Client: The target is a DUF5615 domain-containing protein, with this sequence: MKVKFLVDECTGKRLSNLLNVAGYDTIFVGDWKPSAPDDEVLDKANIEGRVLITDDKDFGELVFRLEKPSSGVILIRTSTTNSAIRMHLLETLLKSTNVYKKFIVLKDKVFKIRDA

The starting minibinder is: NEKEKAVRKAQILKIVKGIFANAKAVGGMSFQEKHRMLRKEVAGYSPEDRFLARRLFKEERLRVREEERREQQ

Consultant: All structures and outcomes here are computed, with binding predicted from modelled interfaces rather than measured.

Client: What does R50P/R54E do, in the binder's third helix?

Consultant: It ranks far worse than the starting design, and the model cannot place it reliably. Originally, Arg50 forms a salt bridge with the target's Asp58, and Arg54 with its Asp8, Asp38 and Asp56. Both positive charges go, and proline may disturb the helix, but this round cannot separate those effects.

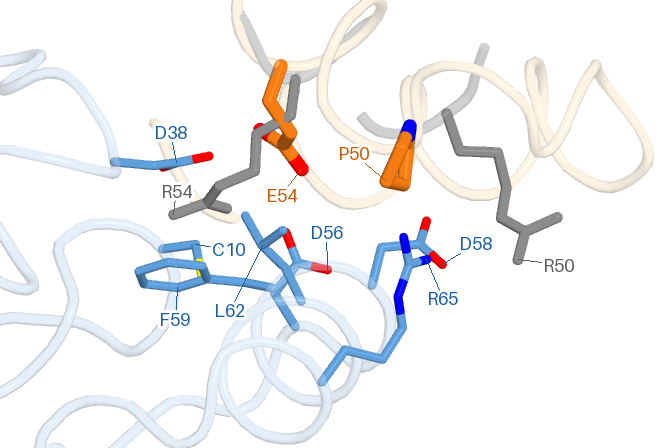
R50P/R54E laid onto the earlier pose near target Asp38, Asp56 and Asp58, with old side chains gray, new ones orange and target residues blue. Only one of the repeated predictions is pictured each time, with dashes for its possible hydrogen bonds; the text goes by what most predictions agree on, which may be fewer bonds.

Client: And R54E alone?

Consultant: That too is predicted to bind far worse, with no dependable pose. Glutamate probably meets repulsion from the target aspartates that paired with arginine.

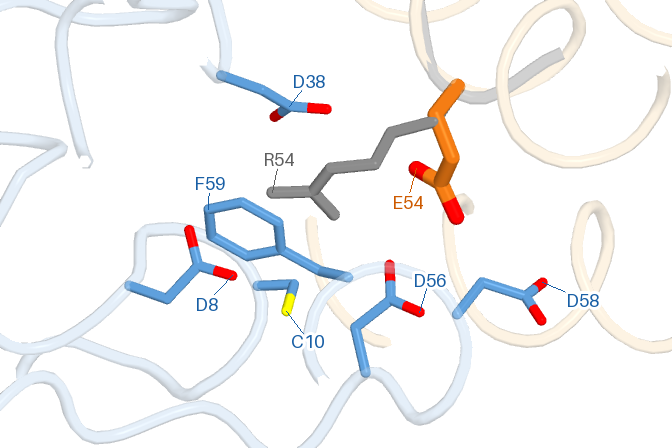
R54E laid onto the earlier pose, with target Asp8, Asp38 and Asp56.

Client: How about K58Q, a turn further along?

Consultant: It ranks far worse, and its placement is uncertain. The binder's Lys58 touches target Ser35, hydrogen-bonds to the backbone of Ala36 and forms a salt bridge with Asp38. Glutamine can still donate hydrogen bonds, so the missing charge is a likely cause.

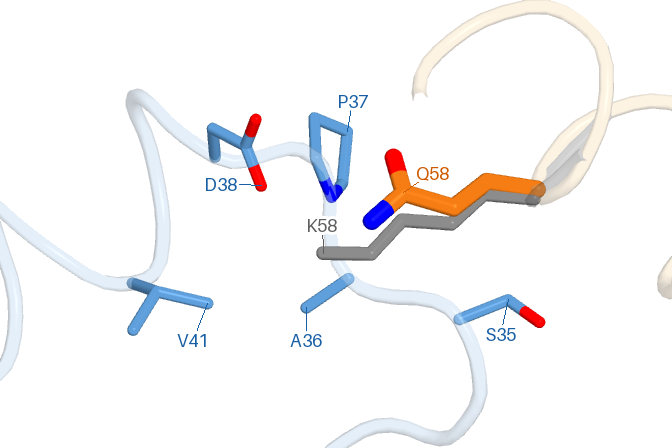
K58Q laid onto the earlier pose, with target Ser35, Ala36 and Asp38.

Client: What happens with H35R/F51E?

Consultant: The pair is far less likely to bind, by the model, and finds no convincing pose. His35, in the binder's second helix, rests against target Cys10 and Asp56, hydrogen-bonding to the latter. Binder Phe51 lies against target Asp58 and Leu62, an unpromising setting for glutamate. Either change could be responsible.

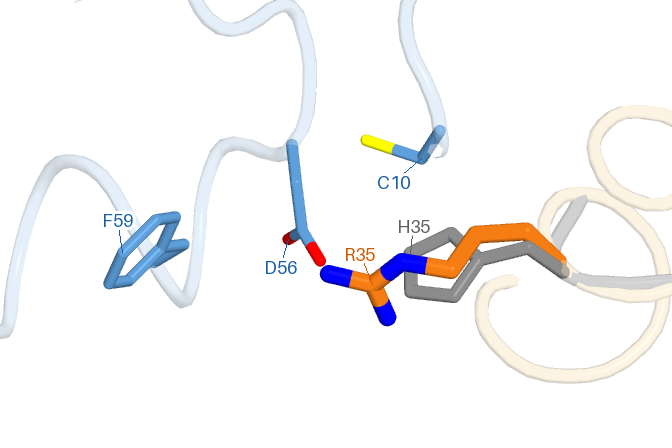
H35R laid onto the earlier pose, with target Cys10 and Asp56.

Client: What about R54Y?

Consultant: Predicted binding is far worse, with no trustworthy pose. Besides its salt bridges, binder Arg54 leans on target Phe59. Tyrosine might offer similar packing but has no positive charge. Together with the glutamate result, this suggests that removing the charge is costly even without reversing it.

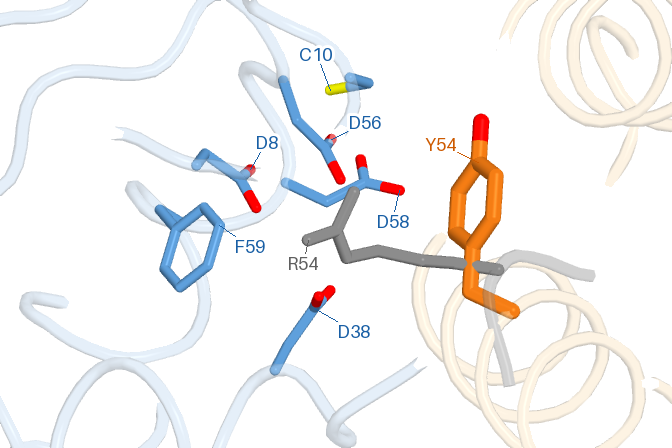
R54Y with target Asp8, Asp38, Asp56 and Phe59.

Client: And R39E, in the second helix?

Consultant: It ranks far worse and cannot be positioned with confidence. Binder Arg39 donates a hydrogen bond to the backbone of target Asp55 and touches Asp56. Glutamate cannot donate that bond and would bring negative charge to an acidic loop.

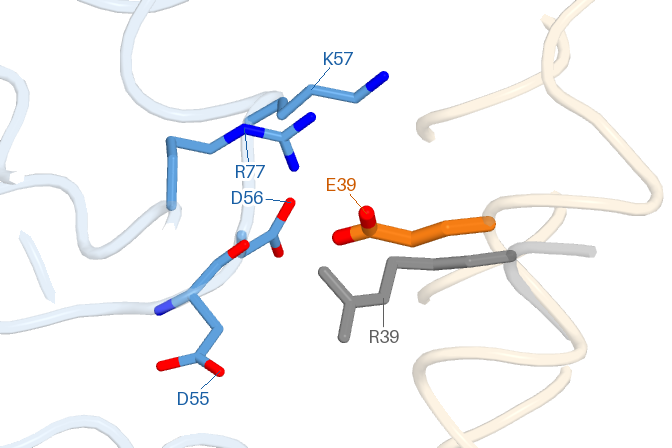
R39E with target Asp55, Asp56 and Lys57.

Client: How does R50N fare?

Consultant: By the model, it is far less likely to bind, and its pose is unresolved. Asparagine is short and neutral, so it cannot reproduce binder Arg50's salt bridge with target Asp58, which plausibly explains the drop.

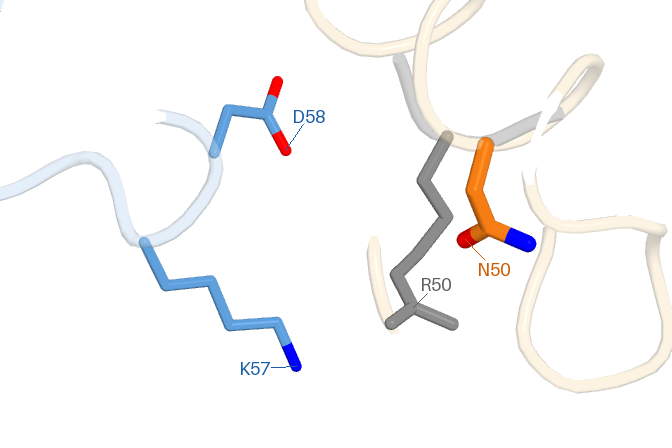
R50N with target Lys57 and Asp58.

Client: What does R39N give?

Consultant: It ranks far worse, without a reliable pose. Asparagine adds no negative charge, so repulsion cannot explain both results at binder position 39. Arginine's reach to the target's Asp55 backbone, or its positive charge, may be what counts.

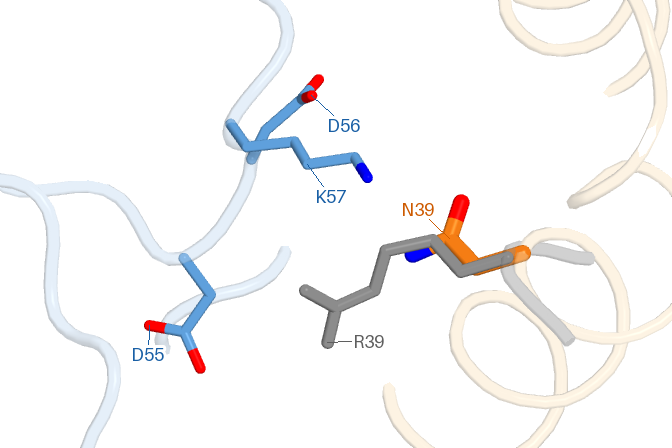
R39N with target Asp55, Asp56 and Lys57.

Client: And K58H?

Consultant: This is predicted to bind far worse, and the model settles on no clear arrangement. Like glutamine, histidine is shorter than lysine and usually neutral, so it probably cannot engage both target Asp38 and the Ala36 backbone.

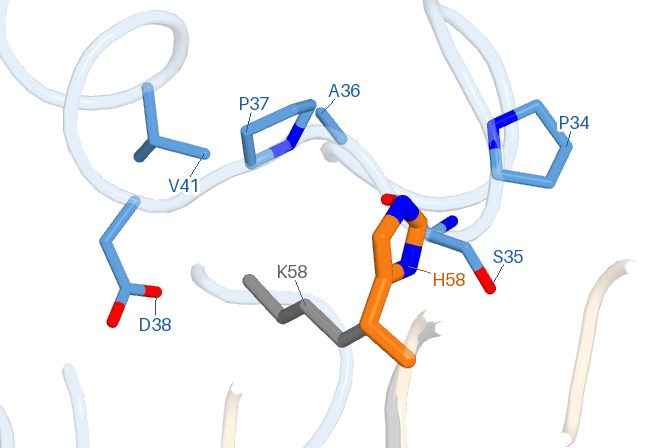
K58H laid onto the earlier pose, with target Ser35, Ala36 and Asp38.

Client: What about H35K/F51L?

Consultant: It ranks worse, and its pose is doubtful. The binder loses the rings that lay against target Cys10 and Asp56, and against Asp58 and Leu62. The drop is milder than with H35R/F51E, perhaps because leucine stays hydrophobic, but neither change is isolated.

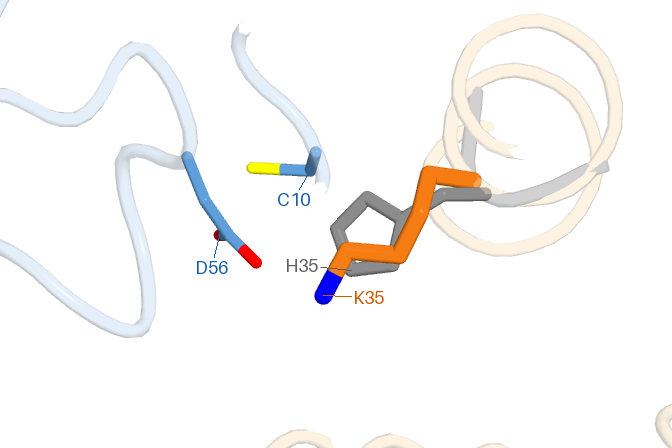
H35K laid onto the earlier pose, with target Cys10 and Asp56.

Client: How does Q32W/R54Y do?

Consultant: It is far less likely to bind, by the model, with no credible placement. Gln32, in the binder's second helix, sits against target Cys10 and Gly12, where tryptophan might be crowded. However, R54Y alone already causes a large drop, so this says little about tryptophan.

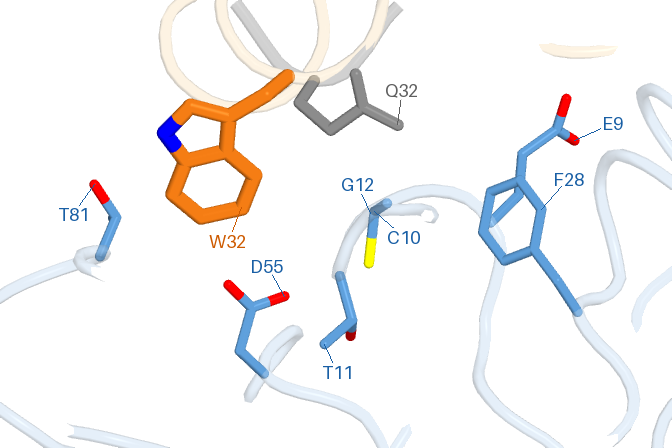
Q32W laid onto the earlier pose, with target Glu9, Cys10 and Gly12.

Client: And P47I, in the third helix?

Consultant: That ranks better and becomes the working design. Proline only grazes the target's Arg65, whereas isoleucine packs against target Asp58. Binder Glu48 also gains a salt bridge with that arginine, although binder Arg39 and Phe51 lose their packing on target Asp56 and Asp58, respectively. The larger side chain or a small shift in the helix may account for the gain.

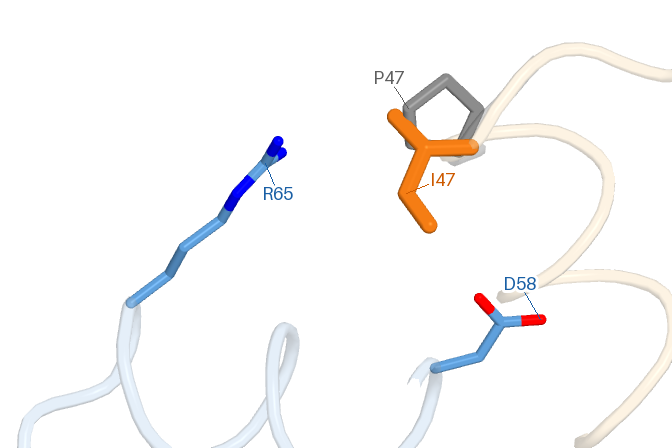
P47I with target Asp58 and Arg65.

Client: What does adding R61N do?

Consultant: It is predicted to bind better than the working design and is carried forward. Further along the binder's third helix, Arg61 forms a salt bridge with target Glu9 and a hydrogen bond to Ser35. Asparagine keeps only the hydrogen bond, while binder Gln32 picks up contact with target Gly12. These contacts do not clearly explain the gain, but the salt bridge appears dispensable.

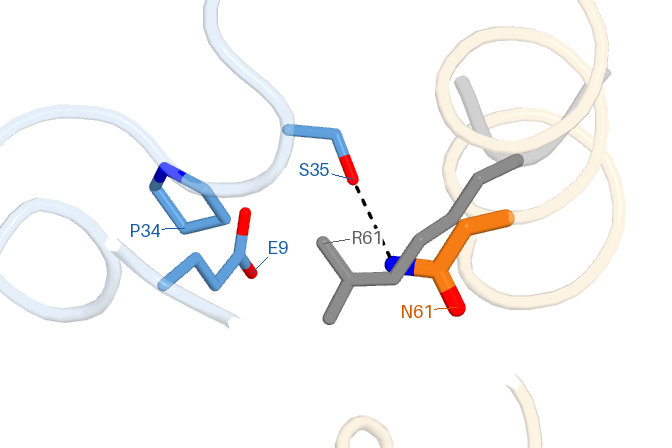
R61N with target Glu9, Pro34 and Ser35.

Client: What about R50N on this background?

Consultant: It again ranks far worse. Asparagine scarcely reaches target Asp58, and binder Arg54 forms a salt bridge there instead. Binder His35 loses its hold on target Asp56, and binder Arg39 its bond to the Asp55 backbone. This suggests Arg50 helps keep the second helix seated as well.

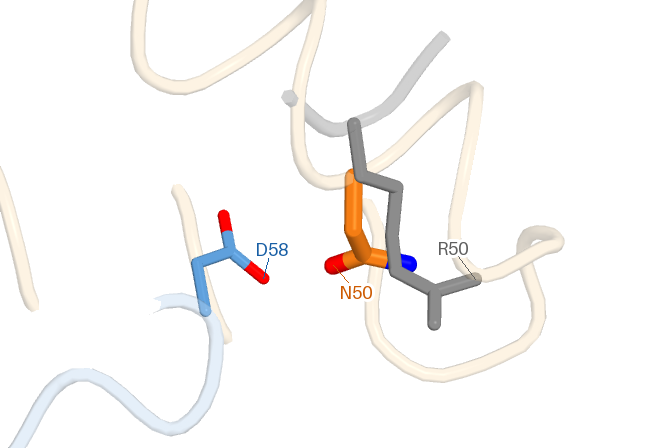
R50N with target Asp58.

Client: And F31D, in the second helix?

Consultant: Binding is predicted to be far worse. Binder Phe31 covers target Glu9 and Cys10, while aspartate loses Cys10 and sits close to the like charge of Glu9. Binder Gln32 trades its contacts with those residues for a hydrogen bond to the target's Thr11 backbone, and binder His35 loses its bond to target Asp56. Repulsion and lost packing probably both contribute.

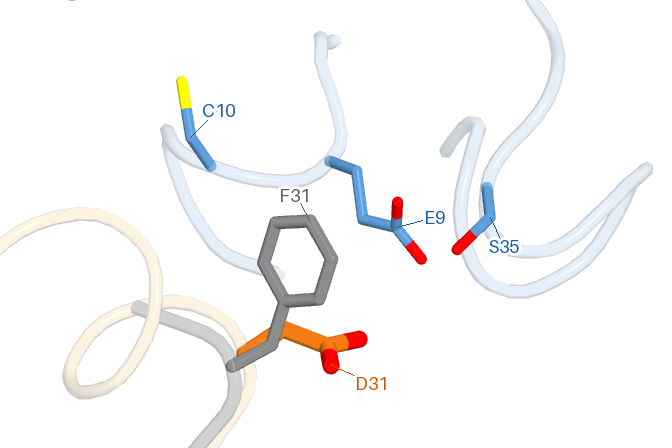
F31D with target Glu9, Cys10 and Ser35.

Client: How does F31Y/H35Y compare?

Consultant: The pair is more likely to bind, by the model, and joins the working design. Like their predecessors, binder Tyr31 packs against target Glu9 and Cys10, and Tyr35 against Cys10 and Asp56, with a hydrogen bond to Asp56. Tyrosine's ring and hydroxyl may suit this partly polar surface, but the unchanged partners leave the gain unexplained, and neither change can be credited alone.

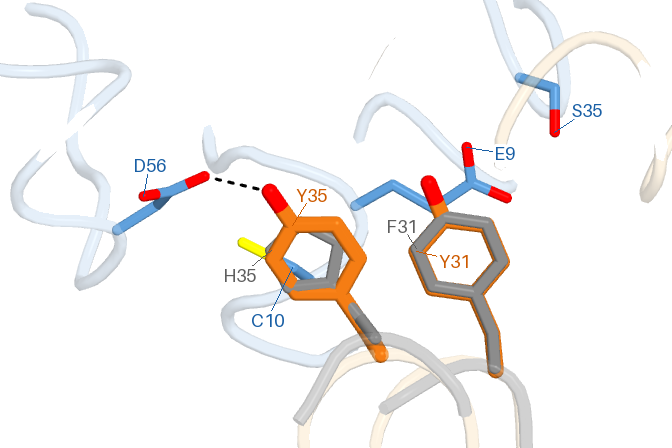
F31Y/H35Y with target Glu9, Cys10 and Asp56.

Client: What happens with F51D?

Consultant: It ranks far worse, and the binder adopts a different pose. In place of phenylalanine's packing on target Asp58 and Leu62, aspartate forms salt bridges with target Lys57 and Arg77. A small acid probably suits the original patch poorly, and its new partners do not compensate.

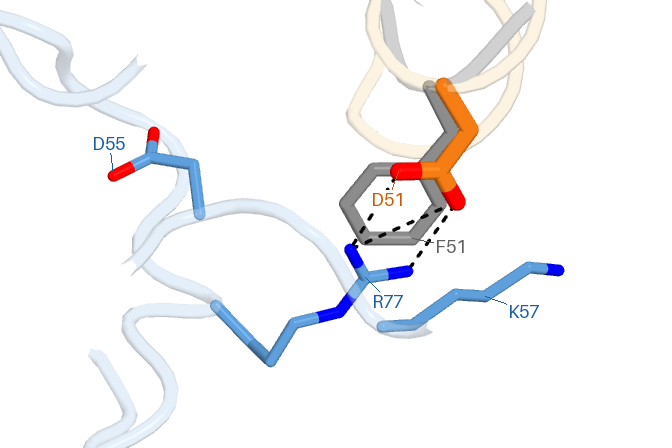
F51D with target Asp55, Lys57 and Arg77, the old binder laid onto the new pose.

Client: Which design comes out best overall?

Consultant: The one carrying F31Y/H35Y/P47I/R61N ranks far better than the start and has a confidently predicted interface: NEKEKAVRKAQILKIVKGIFANAKAVGGMSYQEKYRMLRKEVAGYSIEDRFLARRLFKEENLRVREEERREQQ

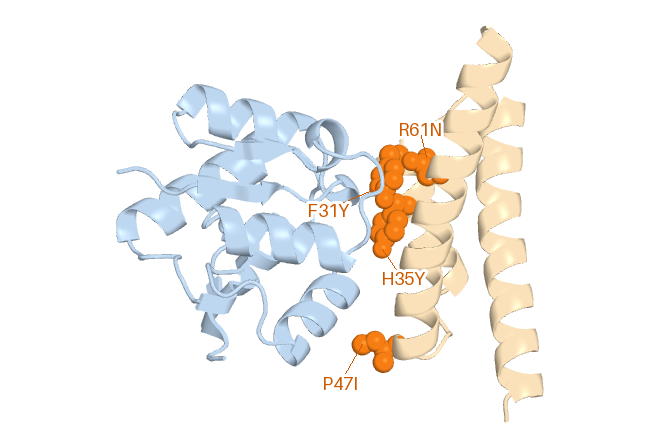
The whole final complex, target pale blue and binder pale orange, with side chains that differ from the start as orange spheres.

Client: So what does this target want from a binder?

Consultant: The predictions favor long, positive side chains facing its aspartates: binder Arg54 at target Asp8, Asp38 and Asp56, Arg50 at Asp58, and Lys58 at Asp38. Binder Arg39 also seems worth keeping, although it shows no contact in the final model.

Around these, they favor aromatic rings: binder Tyr31 and Tyr35 over target Cys10, and Phe51 against target Leu62. At the edges, binder Ile47 ends up against target Glu61, binder Glu48 pairs with the target's Arg65, and a small polar residue, binder Asn61, suffices at target Ser35.

The predictions argue against acids at binder positions 31, 39, 51 and 54, and against neutral replacements at 39, 50, 54 and 58.